Design review: a minibinder against a Neorhizobium NIPSNAP domain

The target is a NIPSNAP domain-containing protein from Neorhizobium, and the sequence used may be a single domain of it.

Target sequence: MNDTITQLATVGPYDLRIYDVLEGEMETLLQVLAELALPMMPEYGIMPVGFWTEETAERLFQISSYSRLEDVQSNWDRFHADPRWQEGLARIRQDRVIVKKVETVLLRGLDSLPSAGSCEAATGGCL

Starting design, a 63-residue minibinder: MSFKDEVMAAYVGGSYQYLREKLKEIEKPEEYKEEARALLEELEENYPNFDEELFEILKEWLE

Predicted starting complex, target first:
């Protein structure tokens, strides 16, 4: 058996979107995602991998995959310009403010993790 | 759709640069200045520690 797991599946580009959700509005954001955003995403080449919330219900995290790195921003720009997004969000939030910040981080997949010998000088500090 | 609805749709779904671009595309901005001021007041009064970048974008657009 290999002493290390040296190869991970090669995966396309991802992004991580982080929503800071206002108190009491996580259910509203989840409704927006389930009823409005999730059905639309594949039409725009945005392929959700998963959704997570903090245990405190303060933040929601979404990871999506894309065919190409250069598609990430343009795919989302086209998504947000769709009247279904604009009008649907207004309908569901009903004049309430639901999030106070949205951040995005581009992610690159790793083919492998470092071997034990490459970072031995620093205890646990290679990742 | 109201001005608040359009700002929130661009804000929730987009980047700060995307929001700035959408605001610049408004053909008759004077028609919306009162709504923009009302939005700033609502956010400042009701949501402490709200995203300061949104405030700056709207304040710059109002000037």
């Amino acid at each position: 058996m290999n002493d290390t797991i040296t190869q991970l599946a090669t995966v396309g580009p991802y992004d991580l979107r982080i929503y800071d959700v206002l108190e009491g509005e996580m259910e509203t954001l989840l409704q927006v995602l389930a009823e409005l955003a999730l059905p639309m995403m594949p039409e725009y080449g945005i392929m959700p991998v998963g959704f997570w919330t903090e245990e405190t219900a303060e933040r929601l995290f979404q990871i999506s995959s894309y065919s190409r790195l250069e598609d990430v921003q343009s795919n989302w720009d086209r998504f947000h310009a769709d009247p279904r997004w604009q009008e649907g969000l207004a309908r569901i939030r009903q004049d309430r403010v639901i999030v106070k910040k949205v951040e995005t981080v581009l992610l690159r997949g790793l083919d492998s993790l470092p071997s034990a010998g490459s970072c031995e000088a620093a205890t646990g500090g290679c990742l | 759709m109201s001005f608040k609805d359009e700002v929130m749709a661009a804000y929730v779904g987009g980047s700060y640069q995307y929001l700035r671009e959408k605001l610049k595309e408004i053909e008759k901005p004077e028609e919306y200045k009162e709504e923009a001021r009302a939005l700033l007041e609502e956010l400042e009064e009701n949501y402490p520690n709200f995203d300061e970048e949104l405030f700056e974008i709207l304040k710059e657009w109002l000037e």

The site combines a helical stretch of the target, from Asp77 to Arg93, with a loop running through Val97 and Val99 into a strand bearing Lys100 and Lys101. The binder's first helix lies against both, its second meets the target's Asp77 and His80, and its residues from Leu43 to Asp51 reach the loop and strand. All structures and effects on binding described here are computed, not measured. Each variant is built on, and compared with, the best design so far, called the working design.

Variant 1. Changing aspartate 51 to glutamate decreases predicted affinity. In the binder's loop, Asp51 rests against the target's Lys101. Glutamate keeps both that contact and the negative charge, and adds a main-chain hydrogen bond with the target's Lys100. These contacts do not explain the decline, and the starting design stays in place.

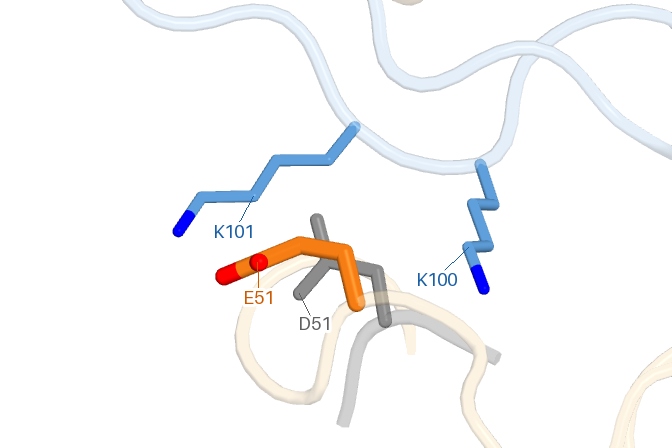
Aspartate 51 to glutamate beside target Lys100 and Lys101, with the old side chain gray, the new one orange and target residues blue. These views use one predicted model apiece and draw its polar contacts as dashes; a bond that most other predictions lack is treated as absent in the text.

Variant 2. With methionine 8 changed to tyrosine and tyrosine 18 to methionine, predicted affinity decreases. Met8, in the first helix, lies against the target's Arg93. Tyrosine also reaches the target's Leu89, Val97 and Ile98 and hydrogen bonds to the backbone at Ile98 and Val99. In the second helix, Met18 keeps the contacts with target Asp77 and His80. However, binder Lys4 loses its hydrogen bond to target Asp95, and binder Phe50 leaves target Val99. The bulkier Tyr8 may displace its neighbours, though either substitution could be responsible.

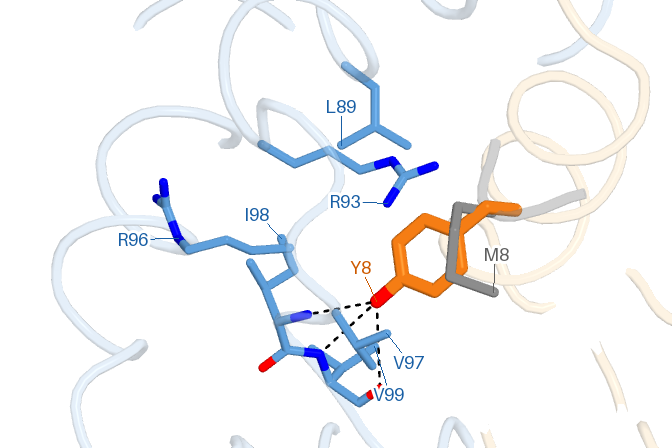
Methionine 8 to tyrosine among target Leu89, Arg93, Val97, Ile98 and Val99.

Variant 3. Methionine 1 to tyrosine, paired with tyrosine 18 to threonine, also decreases predicted affinity. At the binder's N-terminus, Met1 touches the target's Gln86 and Glu87, whereas tyrosine touches only Gln86. Thr18 hydrogen bonds to target Asp77 but gives up the ring's packing against Asp77 and His80. The salt bridge from binder Lys4 to target Asp95 also goes. The new hydrogen bond seems too little to offset these losses.

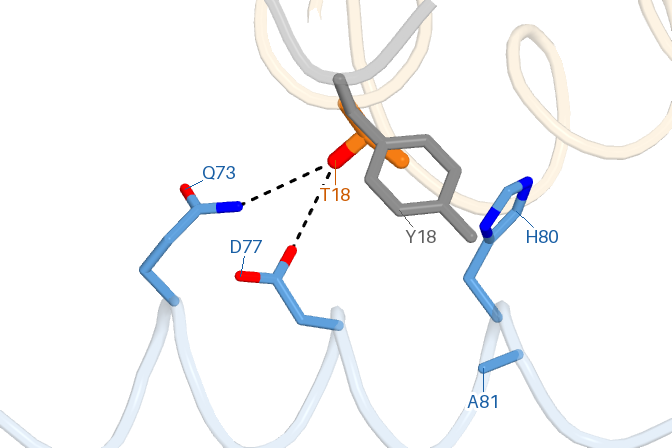
Tyrosine 18 to threonine near target Asp77, His80 and Ala81.

Variant 4. Substituting methionine 1 to leucine and tyrosine 18 to phenylalanine increases predicted affinity. Leu1 preserves the contacts with the target's Gln86 and Glu87. Phe18 still lies against target Asp77 and His80 and now meets Ala81 as well. Without its hydroxyl, the ring may settle more easily beside that small nonpolar side chain, although the gain cannot be assigned to one substitution. Both enter the working design.

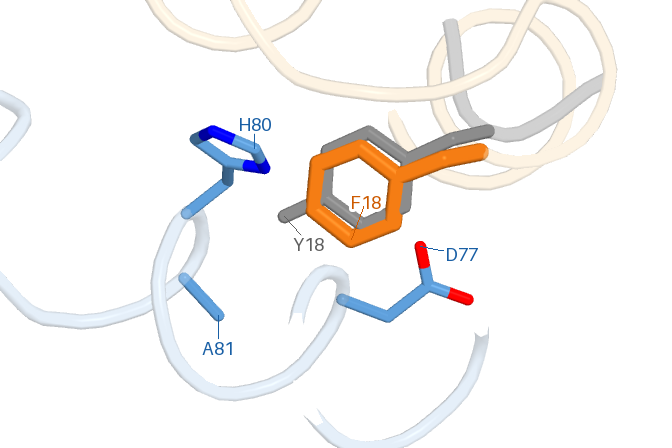
Tyrosine 18 to phenylalanine beside target Asp77, His80 and Ala81.

Variant 5. Changing glutamate 42 to arginine and phenylalanine 50 to alanine sharply decreases predicted affinity. Glu42, in the third helix, only grazes the target's Asp95 and Val97, while Phe50, in the following loop, covers target Val97, Val99 and Lys100. The variant cannot be placed reliably on the target, so its contacts are unknown. Losing a large ring from a nonpolar patch is a likely cause, but the charge reversal may contribute.

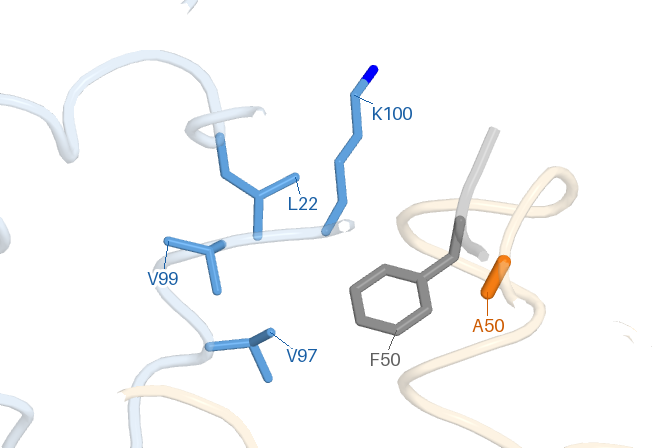
Phenylalanine 50 to alanine, with the variant laid onto the earlier design's pose, near target Leu22, Val97, Val99 and Lys100.

Variant 6. Tyrosine 16 to aspartate together with phenylalanine 18 to asparagine gives a large decrease in predicted affinity. Both sit in the second helix. Tyr16 only brushes the target's Lys101, and aspartate finds no consistent partner. Asn18 keeps just a faint contact with target Asp77 and His80 and leaves Ala81. Binder Tyr11 also comes away from target Lys100. Small polar side chains probably cannot replace the surface that the rings provide.

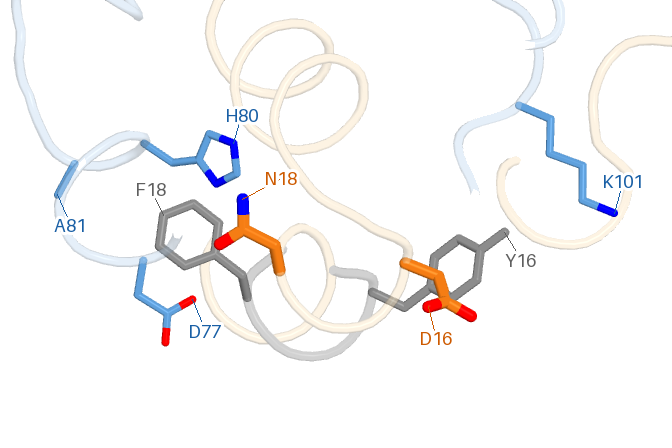
Phenylalanine 18 to asparagine and tyrosine 16 to aspartate, with target Asp77, His80, Ala81 and Lys101.

Variant 7. On changing aspartate 51 to tryptophan, predicted affinity decreases steeply. In the working design, the main chain of Asp51 hydrogen bonds to that of the target's Lys100. With tryptophan, no dependable binding arrangement emerges. A bulky, uncharged ring may be a poor fit for a loop lying so close to the target's lysine-bearing strand.

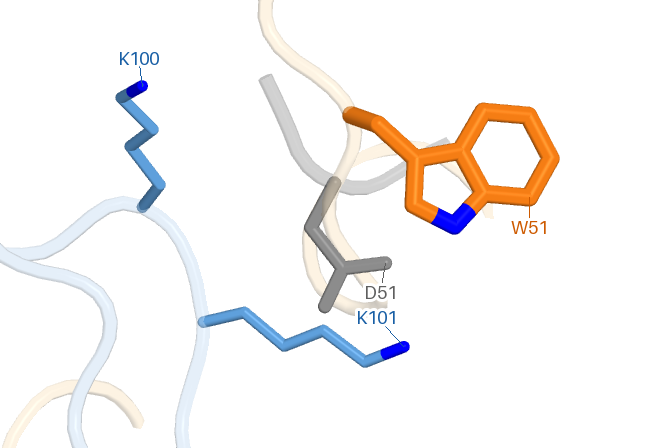
Aspartate 51 to tryptophan beside target Lys100 and Lys101.

Variant 8. Phenylalanine 18 to glutamate, with tyrosine 47 to methionine, decreases predicted affinity greatly. Phe18 lies on the target's Asp77, His80 and Ala81, and Tyr47, in the loop after the third helix, lies on target Leu22 and Val97. The variant's position on the target is uncertain. Glutamate would bring a negative charge close to Asp77, and methionine lacks the flat face of a ring, so either could be at fault.

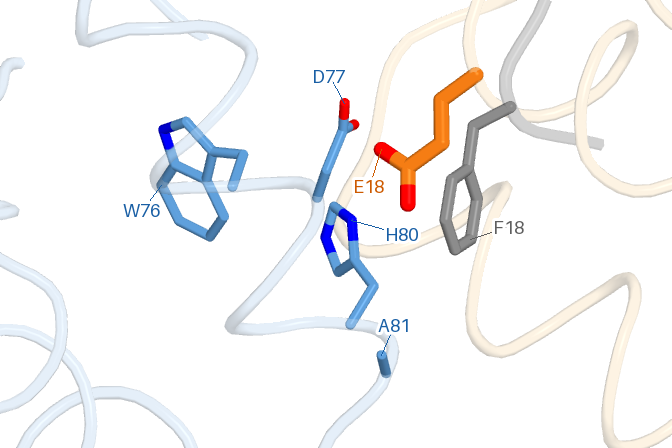
Phenylalanine 18 to glutamate near target Trp76, Asp77, His80 and Ala81.

Variant 9. Changing tyrosine 11 to phenylalanine leaves predicted affinity about the same. Tyr11, in the first helix, hydrogen bonds to the target's backbone at Lys100 and Lys101 and leans on Lys100. Phenylalanine loses those bonds but lies against target Val99, Lys100 and Lys101. The hydroxyl appears dispensable, perhaps because packing compensates. The working design keeps tyrosine.

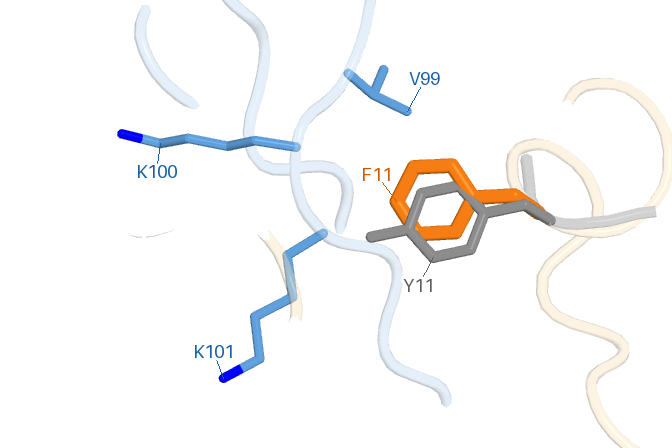
Tyrosine 11 to phenylalanine beside target Val99, Lys100 and Lys101.

Variant 10. With glutamate 6 changed to threonine and glutamate 21 to arginine, predicted affinity increases. Position 6, in the first helix, has no consistent target contact before or after. Glu21, in the second helix, has none either, but arginine forms a salt bridge with the target's Asp77. The backbone of binder Val12 also gains a hydrogen bond to target His80. Replacing an acid with a base near Asp77 is a plausible source of the gain, though Thr6 may play a part. Both substitutions are carried forward.

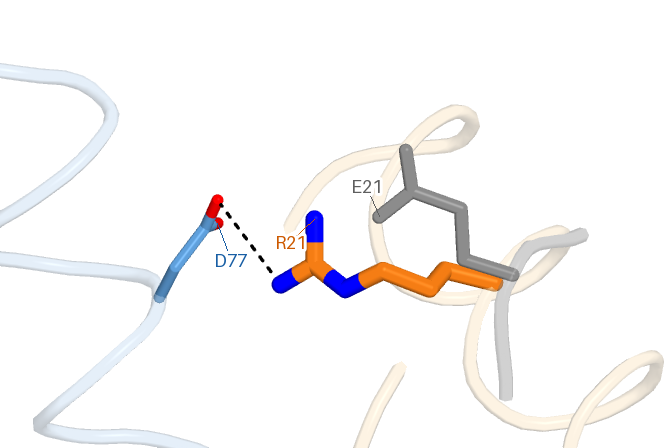
Glutamate 21 to arginine beside target Asp77.

Variant 11. Glycine 13 to alanine combined with tyrosine 47 to serine brings a large decrease in predicted affinity. At the end of the first helix, the backbone of Gly13 hydrogen bonds to the target's Arg17 and His80. Alanine keeps the Arg17 bond and touches target Phe79 and Trp85, but neither it nor binder Val12 now bonds to His80. Ser47 abandons target Leu22 and Val97 and only skims Lys100. Binder Tyr11 gains contacts with target Lys101 and Val102, yet crowding at position 13, the uncovered nonpolar patch, or both seem to matter more.

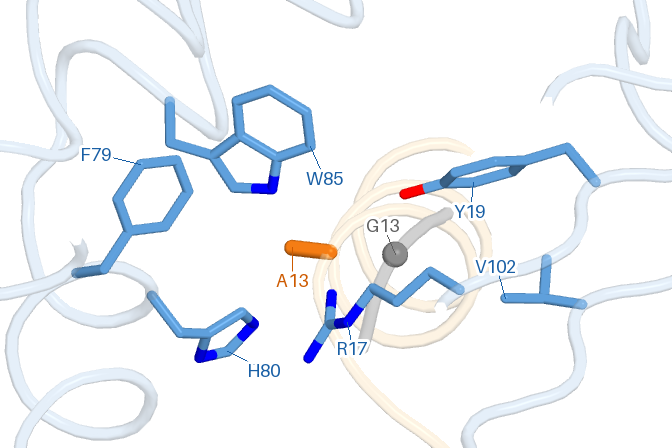
Glycine 13 to alanine among target Arg17, Phe79, His80 and Trp85.

Variant 12. When leucine 1 goes to tryptophan and aspartate 51 to histidine, predicted affinity decreases sharply. Leu1 rests on the target's Gln86 and Glu87, while Asp51 bonds through its main chain to target Lys100 and touches Lys101. No trustworthy placement is found for the variant. The result resembles that of tryptophan at position 51, suggesting that rings fit badly there, but the larger N-terminal residue could also interfere.

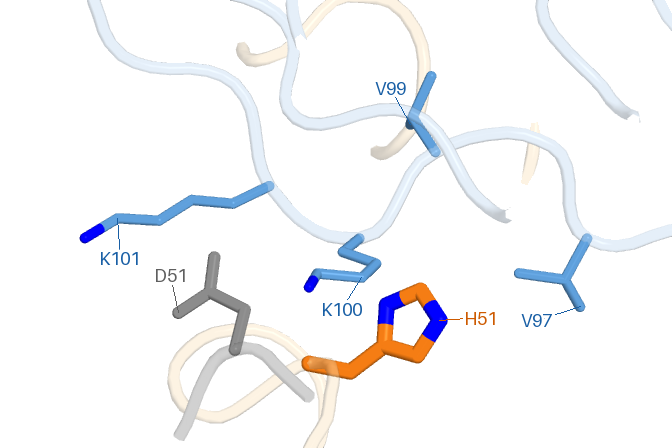
Aspartate 51 to histidine near target Val97, Val99, Lys100 and Lys101.

Variant 13. Changing tyrosine 11 to valine increases predicted affinity. Tyr11 here touches the target's Val99 and hydrogen bonds to the backbone of Lys100, whereas valine simply rests against Lys100. Binder Val12 gains packing with target Ile98 and Val99. Around target Asp77, binder Gln17 comes into contact while Phe18 moves off and the Arg21 salt bridge disappears. The Val12 bond to target His80 is lost too. Since phenylalanine makes little difference at position 11, the benefit may come from a smaller side chain letting the helix settle against the target's loop. Val11 joins the working design.

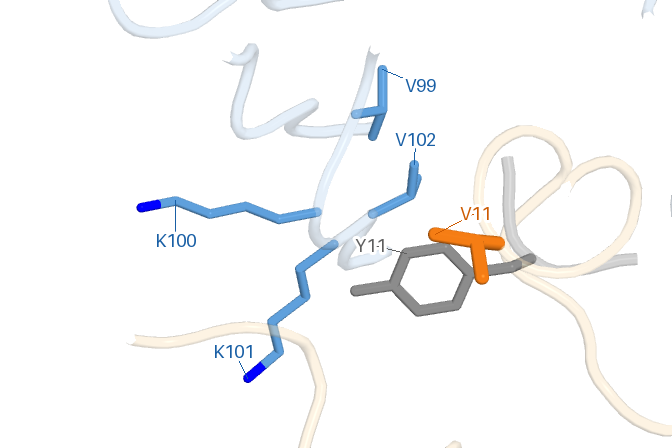
Tyrosine 11 to valine beside target Val99, Lys100, Lys101 and Val102.

Variant 14. Aspartate 51 to asparagine decreases predicted affinity. Asparagine still hydrogen bonds to the backbone of the target's Lys100 but no longer touches Lys101. Binder Ser15 gains contact with target His80, and binder Gln17 leaves target Asp77. Losing a negative charge near the lysines may hurt, but glutamate keeps that charge and also fares worse, so the position seems to need aspartate's shape as well. Asp51 stays.

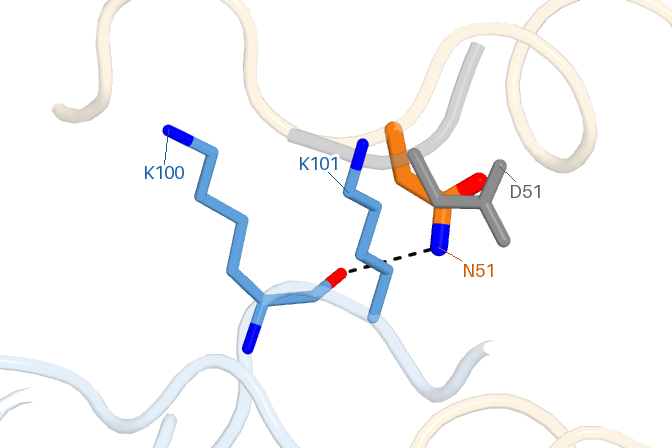
Aspartate 51 to asparagine beside target Lys100 and Lys101.

Variant 15. For leucine 43 to isoleucine with tyrosine 47 to asparagine, predicted affinity decreases substantially. Leu43, in the third helix, and Tyr47 both lie against the target's Val97. Ile43 makes no consistent target contact, and Asn47 keeps only target Leu22. Binder Phe50 gains target Val99, but binder Val11 and Pro48 lose hold of target Lys100, and binder Gln17 leaves target Asp77. Uncovering Val97 probably loosens this side of the interface.

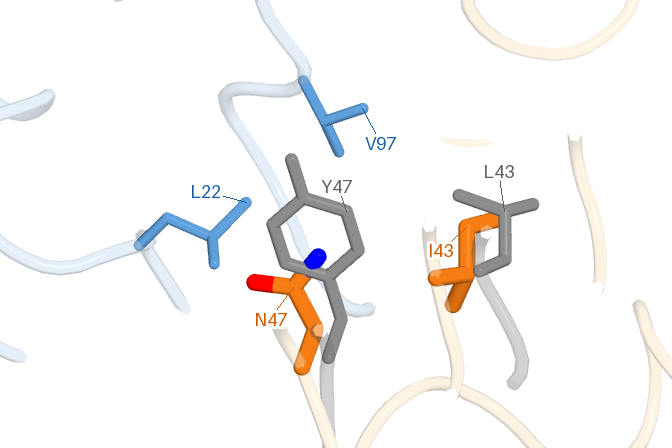
Tyrosine 47 to asparagine and leucine 43 to isoleucine, with target Leu22 and Val97.

Variant 16. Changing alanine 9 to valine decreases predicted affinity. In the first helix, the backbone of Ala9 hydrogen bonds to the target's Trp85. Valine trades that bond for packing against target Gln86 and Leu89. Binder Val11 gains target Val99, but binder Leu1 loses target Glu87 and binder Gln17 loses target Asp77. The branched side chain may hold the helix slightly too far from the target.

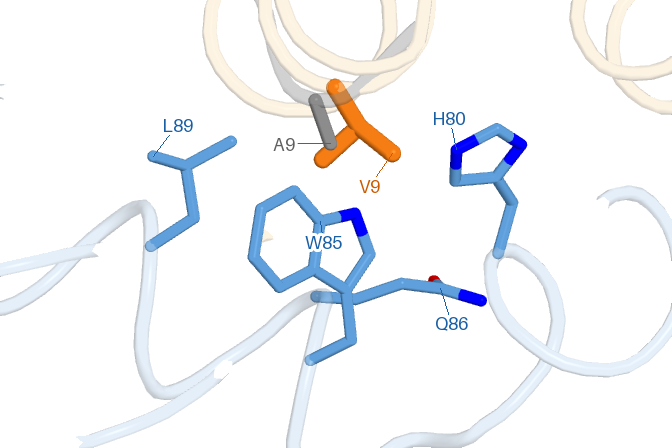
Alanine 9 to valine among target His80, Trp85, Gln86 and Leu89.

Variant 17. Alanine 9 to leucine along with glycine 13 to leucine decreases predicted affinity by a wide margin. The backbones of Ala9 and Gly13 hydrogen bond to the target's Trp85 and Arg17, respectively. With leucine at both, the complex cannot be modelled with confidence. Large side chains on this face of the helix probably prevent the close approach that those bonds need.

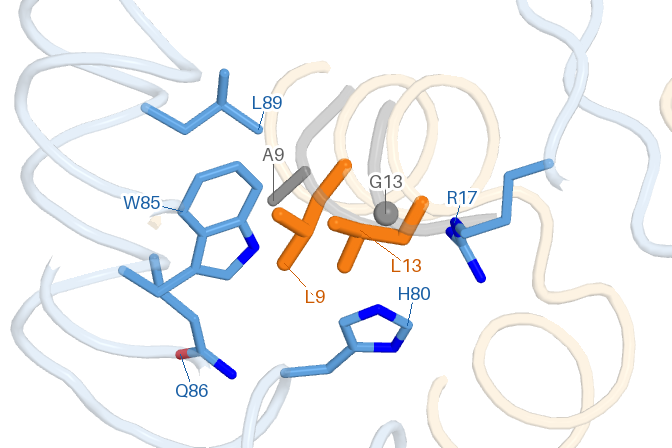
Glycine 13 to leucine and alanine 9 to leucine among target Arg17, His80, Trp85, Gln86 and Leu89.

The best design overall is variant 13, which carries Leu1, Thr6, Val11, Phe18 and Arg21. Its predicted affinity is far higher than that of the starting design, and its interface is modelled with confidence.

Final design: LSFKDTVMAAVVGGSYQFLRRKLKEIEKPEEYKEEARALLEELEENYPNFDEELFEILKEWLE

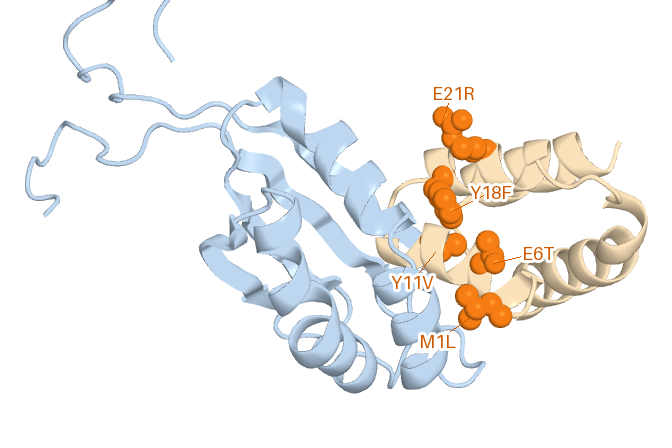
The whole final complex, with the target pale blue, the binder pale orange and the side chains that differ from the start shown as orange spheres.

Against this target, the predictions favor a first helix that lies close to the surface. That means small residues at binder positions 9 and 13, whose backbones bond to target Trp85 and Arg17, and valine in preference to a ring at position 11. Binder Val12 supplies nonpolar packing against target Trp85, Leu89, Ile98 and Val99, while binder Lys4 and Asp5 pair with target Asp95 and Arg93, though these three are never varied. In the second helix, the predictions favor phenylalanine at position 18, which ends up against target Ala81 and Gln86. Arginine at position 21 may help near target Asp77, although its salt bridge is absent from the final model.

On the other side of the site, the predictions favor covering target Val97 with the nonpolar side chains of binder Leu43, Tyr47 and Phe50, and keeping aspartate at position 51 beside target Lys100 and Lys101. They disfavor added bulk at positions 9 and 13, small polar or acidic residues at 18, loss of the rings at 47 and 50, and every replacement tried at 51. The evidence for positions 9, 11 and 51 is firmest, since the rest comes from paired substitutions.